The target is the PTS transporter subunit EIIB from Agathobaculum.

Target sequence: MQLSEAGVAGCAAAMLAAVGGRDNVLSIGSCMTRLRLCLRDSAAVDEAGLRAAGAAGVLRRADGEVHVVIGAGVHRLAREMEKLVQ

Starting nanobody binder, numbered sequentially along its chain: EVQLLESGGGEVQPGGSLRLSCAASGFLFFLYSMSWYRQAPGKQREWVSTIFPVGKANYAESVKGRFTISRDNAKNTLYLQMSSLRAEDTAVYYCAKRVLGPLRRPPEEHFYWGQGTLVTVKP

This is the structural model for those sequences.
């Protein structure tokens, strides 16, 4: 997914809302093509909302992490999401 | 500065209804879960309901089926529709927003609170 800086910021806000809100996110990471999230309550994830914001999929890991498949640009998206949590 | 202002409390007979509102400012309301808590005289503050940014809601068992939490993100306002009120629902009701620390630190269970709005259900 290729986005302008303004589009990435809007995408970051939509992603945060879809994972239960800024206050539901304990940590944000990224690796390869995925966001790696630790959430307070993973049941709050709105998978349809994540897809509408540009996610290709959602993986729930055995260790409790939630991975959101993004593709190229995931590191930039993660940084924009971190800015919104501040 | 985070500000939360509750309104809509009052006296009501058993079985009656009230709608509480909470006007919020000083933060990006649409990105946060929001909660109602209540505190009856002589008791500890207890959780009532939480609504997530995308509208999913959770309720304390004691209010399930009688109370409905909602939000209007365009107006930065949180609501609690209370129906089938009982004497045990008498309390000061508080709007709550979670205080955040920096990412990658242990979570903290601190909230910003409004001033509260009193709901009295007559015996």
């Amino acid at each position: 997914m290729q986005l302008s800086e303004a589009g990435v910021a809007g995408c970051a806000a939509a992603m945060l809302a879809a994972v239960g809100g800024r206050d539901n996110v304990l940590s944000i990471g990224s690796c390869m093509t995925r966001l790696r999230l630790c959430l307070r309550d993973s049941a709050a994830v709105d998978e349809a909302g994540l897809r509408a914001a540009g996610a290709a999929g959602v993986l729930r890991r055995a260790d409790g992490e939630v991975h959101v498949v993004i593709g190229a640009g995931v590191h930039r998206l993660a940084r924009e999401m971190e800015k919104l949590v501040q | 500065e985070v500000q939360l202002l509750e309104s809509g409390g009052g006296e009501v007979q058993p079985g009656g209804s009230l709608r509480l509102s909470c006007a919020a400012s000083g933060f990006l309301f649409f990105l946060y879960s929001m909660s109602w808590y209540r505190q009856a005289p002589g008791k500890q503050r207890e959780w009532v309901s939480t609504i997530f940014p995308v509208g999913k809601a959770n309720y304390a068992e004691s209010v399930k089926g009688r109370f409905t939490i909602s939000r209007d993100n365009a107006k930065n306002t949180l609501y609690l529709q209370m129906s089938s009120l009982r004497a045990e629902d008498t309390a000061v009701y508080y709007c709550a927003k979670r205080v955040l620390g920096p990412l990658r630190r242990p979570p903290e269970e601190h909230f910003y609170w409004g001033q509260g709005t009193l709901v009295t259900v007559k015996p």

Every structure and every effect on binding described here is a computer prediction, not a measurement.

What does p.Pro102Tyr do to the binder, given that Pro102 in its CDR3 loop has no lasting contact with the target? Predicted binding is essentially unchanged, so the starting design remains the running best. The tyrosine lies against target Arg40, and contacts form elsewhere with target Val85 and Gln86. Meanwhile, binder Glu109 loses its salt bridge to Arg40, and packing against target Leu26 and Glu82 disappears. The gains and losses may simply cancel.

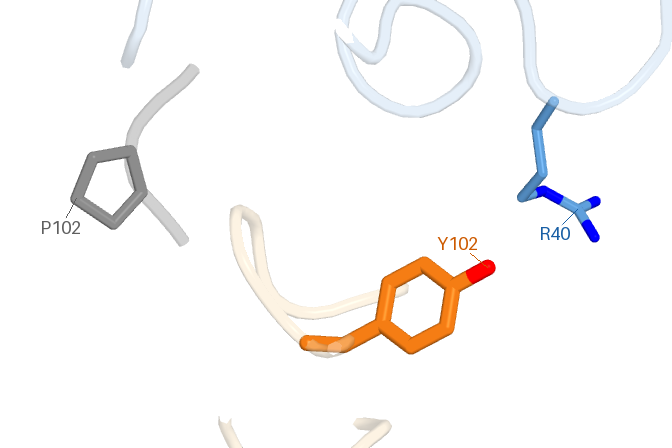
The p.Pro102Tyr site by target Arg40, with the old binder overlaid on the new pose, the old side chain gray, the new one orange and the target blue. Only one of the repeated predictions is pictured each time, with dashes for its possible hydrogen bonds; the text goes by what most predictions agree on, which may be fewer bonds.

Binder Lys56, in CDR2, hydrogen-bonds to the backbone of target Ala43. How does p.Lys56Ile fare? Predicted affinity decreases sharply. The isoleucine only grazes target Ala44. Lysine carries a hydrogen-bond donor at the end of a long, flexible chain, and a shorter hydrocarbon probably has no comparable way to hold this stretch of backbone.

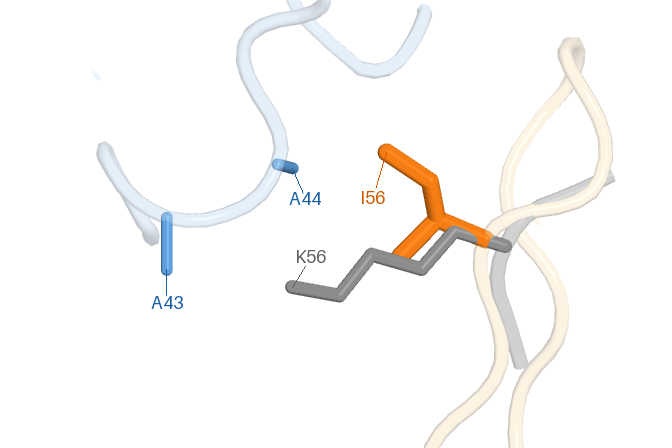
The binder change p.Lys56Ile beside target Ala43 and Ala44.

In CDR3, binder Arg98 forms a salt bridge with target Asp23 and rests against both that residue and the like-charged Arg40. What follows from p.Arg98Trp? The mutant ranks far worse than the running best. It cannot be placed reliably on the target, so its contacts are unknown. A plausible reading is that a rigid, neutral ring is a poor substitute for a positive group next to the aspartate.

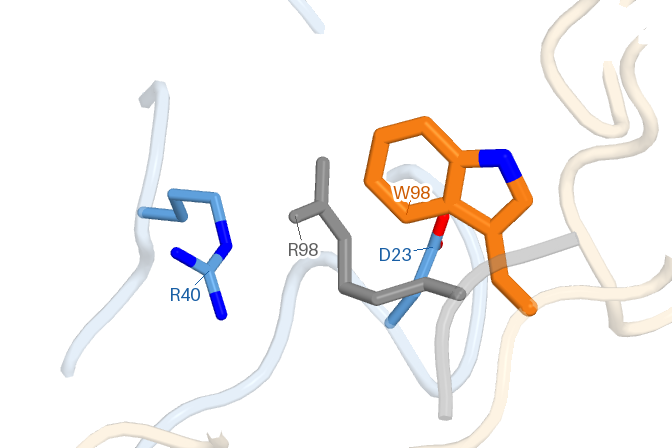
Binder position 98 in p.Arg98Trp, with target Asp23 and Arg40.

What is the effect of p.Glu109Val, at the CDR3 glutamate that forms a salt bridge with target Arg40? Predicted binding is weaker. Valine hardly reaches the arginine, while binder Leu100 and Leu103 lose their packing on target Arg22 and Glu82, respectively. Removing a negative charge near Arg40 may contribute, although the bridge also vanishes in p.Pro102Tyr without a net cost, so it is unlikely to be the whole explanation.

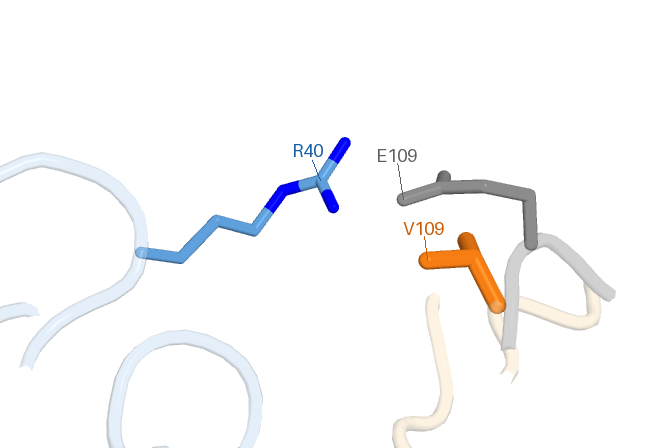
Target Arg40 and the binder change p.Glu109Val.

Suppose binder Lys56, the hydrogen-bond partner of the target Ala43 backbone, takes the opposite charge. Where does p.Lys56Glu rank? It ranks far worse, and no trustworthy model of the complex emerges. Glutamate is polar, but like isoleucine it cannot donate a side-chain hydrogen bond to a backbone carbonyl. Together the two mutants suggest that this position needs a donor, a positive charge or both.

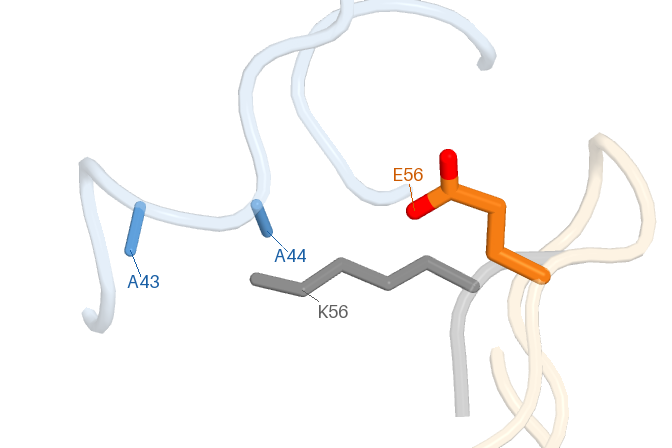
The binder change p.Lys56Glu near target Ala43 and Ala44.

How does the binder respond to p.Arg98Leu, which puts an aliphatic residue in place of the arginine touching target Asp23 and Arg40? Predicted binding is greatly reduced. The pose is too uncertain for contacts to be read. Since leucine is much smaller than tryptophan, excess bulk is an unlikely common cause, and the loss of arginine's charge and reach fits both mutants better.

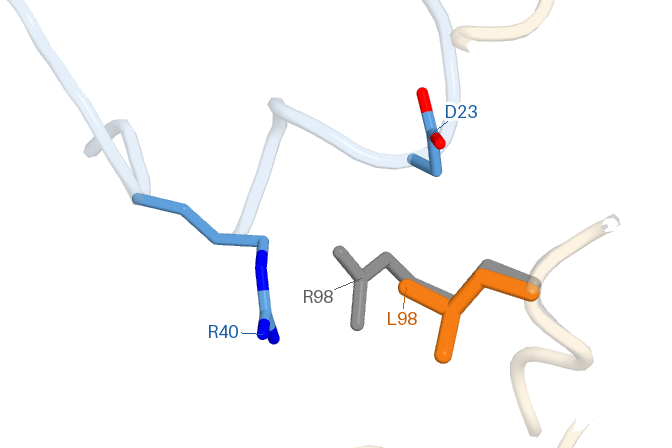
Target Asp23 and Arg40 around the binder change p.Arg98Leu.

Binder Pro53, in CDR2, sits against target Ala17, Gly20 and Gly21, where a helix gives way to a loop. What happens with p.Pro53Asn? There is a large decrease in predicted affinity, with no dependable pose to inspect. Glycines leave the target backbone exposed to a compact ring such as proline's. Asparagine is more polar and more flexible, so it may sacrifice both that fit and the shape of CDR2.

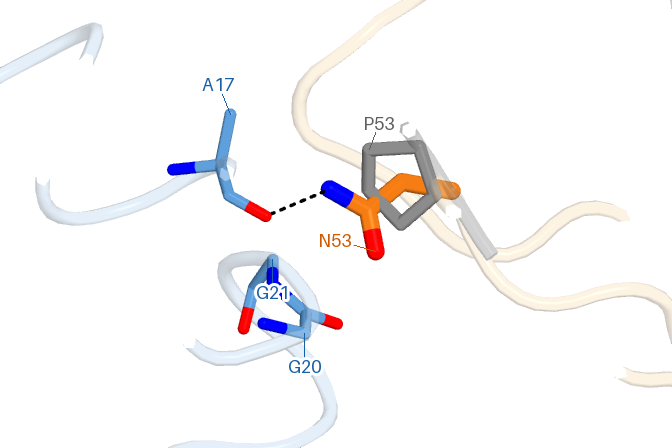
The binder change p.Pro53Asn with target Ala17, Gly20 and Gly21.

In CDR1, binder Tyr32 lies against target Arg22 and Asp23 and hydrogen-bonds to the former. How does p.Tyr32Arg compare with the running best? Predicted binding is reduced. The new arginine touches both residues and forms a salt bridge with Asp23, but it also brings positive charge close to Arg22. Binder Ser33 loses a hydrogen bond to Asp23, and binder Leu31 and Phe52 come away from target Ala13 and Gly20, respectively. Repulsion and disturbed neighbors seem to outweigh the new bridge.

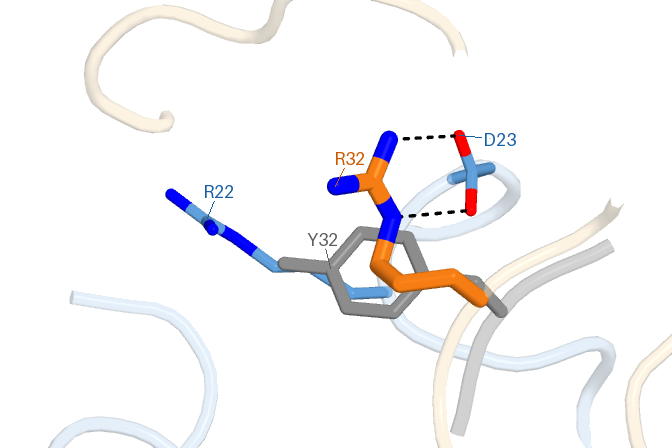
Binder position 32 in p.Tyr32Arg, with target Arg22 and Asp23.

What comes of p.Leu103Val, where the binder's CDR3 leucine contacts target Ile28, Glu82 and Val85? The mutant ranks about the same and is not kept. Valine makes no persistent contact, and the binder loses its salt bridges to target Asp23 and Arg40 along with its packing on Leu26. New contacts from binder Leu28 to target Gln86 and from binder Tyr32 to target Val85 may compensate.

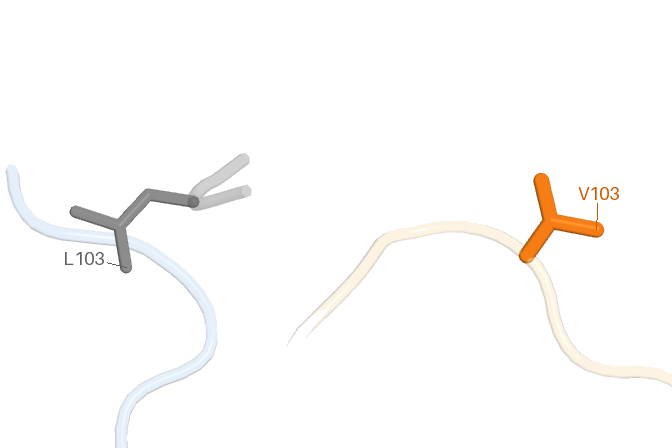
The p.Leu103Val site, with the old binder overlaid on the new pose and no target residue near enough to draw.

Binder Pro107, also in CDR3, leans on Leu26 in a target strand. What does p.Pro107Gly do? Predicted binding is improved, and this mutant becomes the running best. Glycine itself has no stable contact, but binder Arg104 takes over the packing on target Leu26, while binder Leu103 leaves target Glu82. Glycine allows backbone angles that proline forbids, so the benefit may come from letting the loop settle differently.

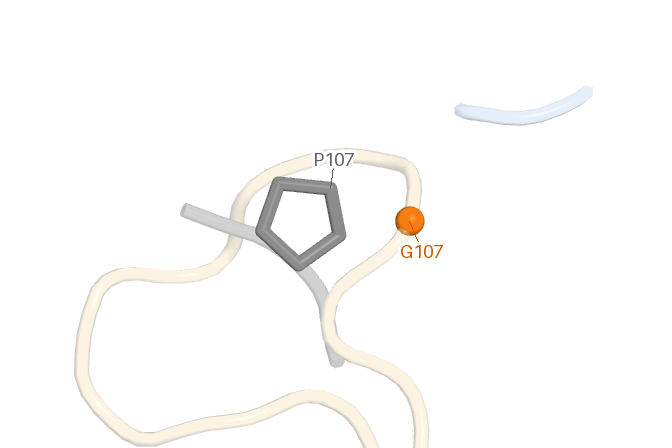
The p.Pro107Gly site, with the old binder overlaid on the new pose and no target residue within drawing range.

With Gly107 in place, binder Tyr32 still touches target Arg22 and Asp23 and hydrogen-bonds to Arg22. What is the result of p.Tyr32Leu? Predicted binding is much weaker. Leucine stays against both residues, but the hydrogen bond is gone, and binder Arg104 loses contact with target Leu26. The missing bond is only one candidate cause, since a branched side chain might also sit awkwardly against this charged pair.

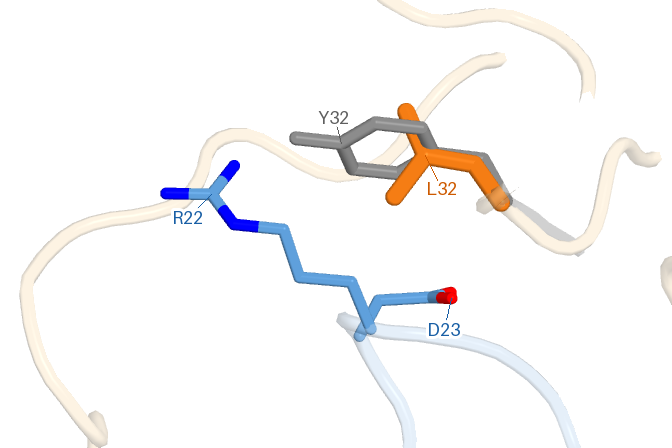
The binder change p.Tyr32Leu next to target Arg22 and Asp23.

In the running best, binder Glu109 both rests on target Arg40 and pairs with its charge. How does p.Glu109Pro turn out? It ranks far worse, and its placement on the target is uncertain. Like valine, proline removes the negative charge. It also restricts the backbone and lacks an amide hydrogen, which could further distort CDR3.

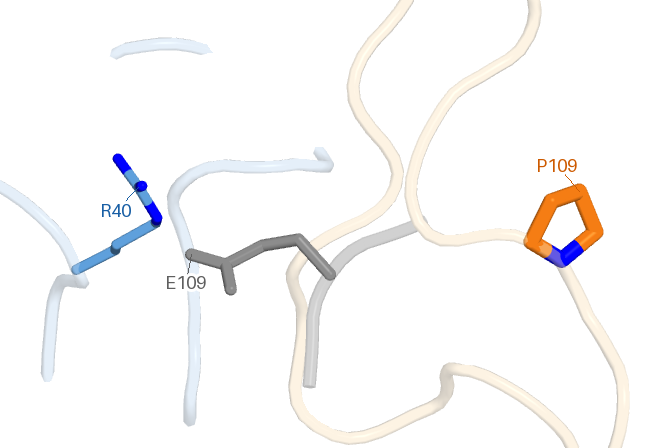
The binder change p.Glu109Pro by target Arg40, with the mutant overlaid on the earlier design's pose.

Binder Val54, in CDR2, contacts target Ala17 and Asp46. What should be expected of p.Val54Leu? Predicted affinity increases, so Leu54 joins Gly107 in the running best. Leucine keeps both contacts and also reaches Ala18 in the target helix. Its extra carbon probably lets it cover more of the small nonpolar surface formed by the adjacent alanines.

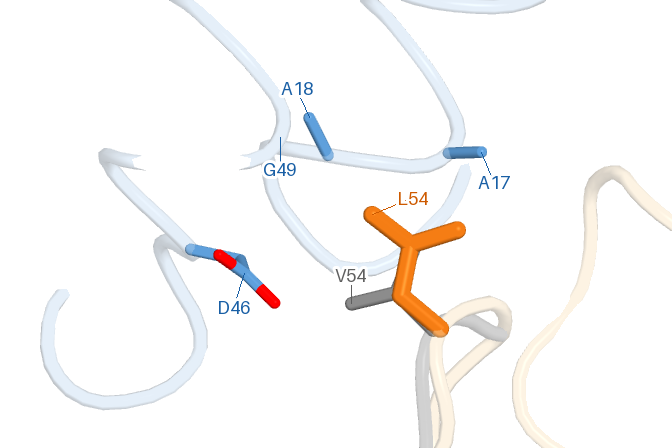
The binder change p.Val54Leu among target Ala17, Ala18, Asp46 and Gly49.

What does p.Pro102Tyr do on this new background, where binder Pro102 again has no regular partner on the target? Predicted binding stays about level, and the change is not carried forward. This time the tyrosine finds no lasting contact either. A larger side chain seems to offer little at this point in the loop.

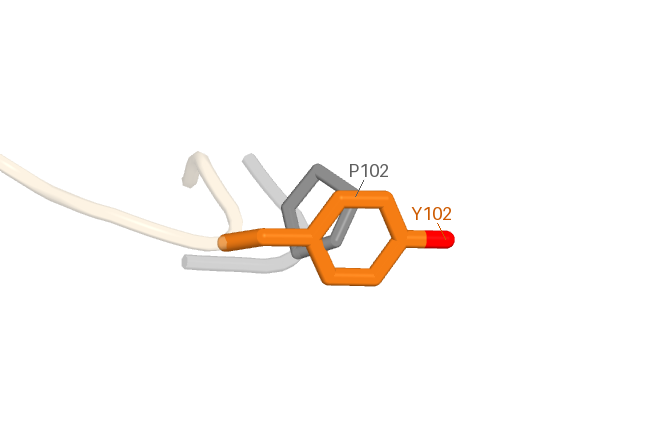
Binder position 102 in p.Pro102Tyr, with no target residue close enough to show.

Binder Lys97 is next to Arg98 in CDR3 but does not consistently touch the target. How does p.Lys97Tyr rank? It comes out about even with the running best, which is retained. Tyrosine likewise stays out of steady contact, and binder Leu31 loses its packing on target Ala13 at no evident cost. Being next in sequence to an interface residue apparently does not give a position a role in binding.

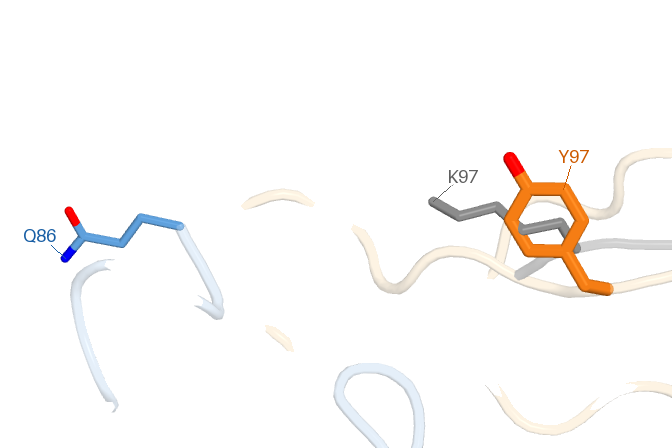
The binder change p.Lys97Tyr, shown with target Gln86.

Binder Arg104 now lies close to target Arg22, putting like charges together. What is the outcome of p.Arg104Tyr? Predicted affinity hardly moves, and the arginine stays. Tyrosine removes the charge pairing but establishes no contact of its own, and binder Pro106 loses its hold on target Leu26. Either the repulsion is mild, or its relief may be offset by the lost packing.

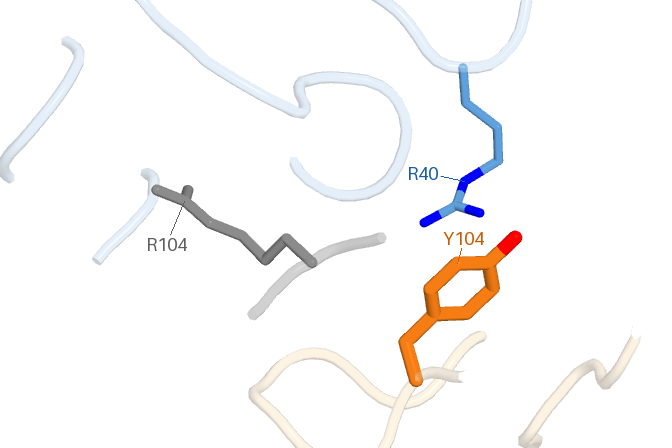
The p.Arg104Tyr site and target Arg40, with the old binder overlaid on the new pose.

The ring of binder Phe52, in CDR2, lies against target Gly20 and Ala44. What does p.Phe52Lys bring about? Predicted binding is far weaker. Lysine retains only the Ala44 contact. Binder Ser33 and Lys56 lose hydrogen bonds to target Asp23 and Ala43, respectively, and binder Leu54 leaves target Ala18. New contacts with target Val85 and Gln86 do not make up the difference. A flat, nonpolar ring probably suits this surface of small residues and helps seat its neighbors.

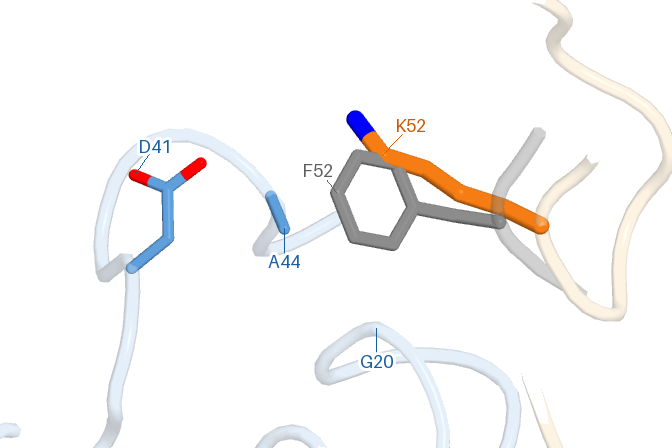
The binder change p.Phe52Lys with target Gly20, Asp41 and Ala44.

Binder Arg98 still contacts target Arg40 and forms its salt bridge with target Asp23. What happens when p.Arg98Gln makes it polar but neutral? Predicted affinity decreases steeply. Glutamine only brushes those residues, and packing on target Ala13 and Leu26 is lost elsewhere. As with tryptophan and leucine, arginine's combination of length and charge seems to be missed. The bridge alone may not explain this, since p.Leu103Val loses it without a net penalty.

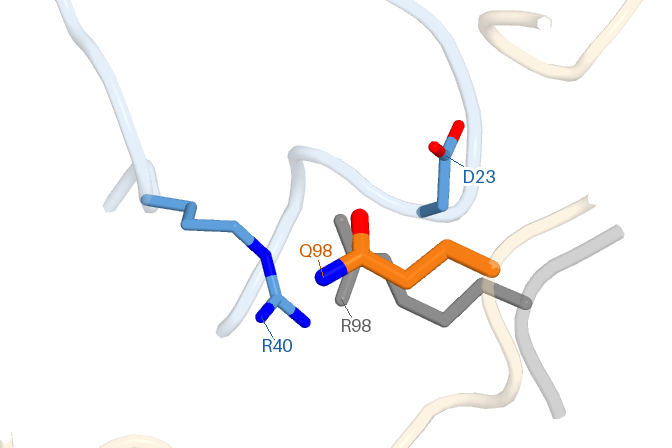
Binder position 98 in p.Arg98Gln, beside target Asp23 and Arg40.

In the running best, binder Tyr32 rests on target Arg22 and Asp23, now without its earlier hydrogen bond. How does p.Tyr32Pro fare? Predicted binding is about unchanged, so tyrosine is kept. Proline only skims target Gly21, Arg22 and Asp23, but binder Leu31 gains packing on Arg22, and binder Arg104 hydrogen-bonds to the backbone of target Leu26. These gains may compensate, though the contacts do not fully explain why proline is tolerated here when leucine, on an earlier background, is not.

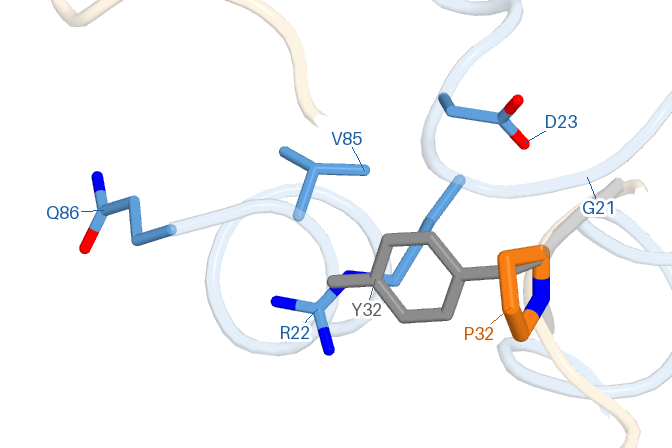
The binder change p.Tyr32Pro with target Gly21, Arg22 and Asp23.

The best design overall is p.Val54Leu/p.Pro107Gly, which ranks far better than the starting nanobody and has a confidently predicted interface.

Its sequence: EVQLLESGGGEVQPGGSLRLSCAASGFLFFLYSMSWYRQAPGKQREWVSTIFPLGKANYAESVKGRFTISRDNAKNTLYLQMSSLRAEDTAVYYCAKRVLGPLRRPGEEHFYWGQGTLVTVKP

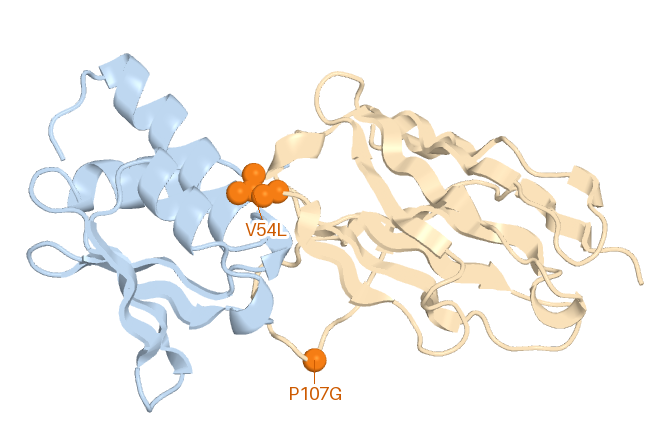
The whole final complex, with the target pale blue, the binder pale orange and the side chains that differ from the start as orange spheres.

Against this target, the predictions favor a binder that engages Arg22, Asp23 and Arg40 with well-placed polar groups. Binder Leu31 makes a backbone hydrogen bond to target Arg22, while binder Ser33 and the long, positive Arg98 hold target Asp23. An acidic side chain at binder position 109 complements target Arg40. For the target's neighboring alanines and glycines, the predictions favor close nonpolar packing from CDR2: an aromatic ring at 52, proline at 53 and leucine over valine at 54, with Lys56 donating hydrogen bonds to the backbone of target Ala43 and Val45.

In CDR3, glycine is favored over proline at 107, probably for its flexibility, while the changes tried at 97, 102, 103 and 104 make little difference. Binder position 32 accepts tyrosine or proline, but arginine and leucine are disfavored there. The predictions also argue against neutralizing binder Arg98 or Glu109, removing the donor at 56, or putting charged or polar side chains in place of the rings at 52 and 53.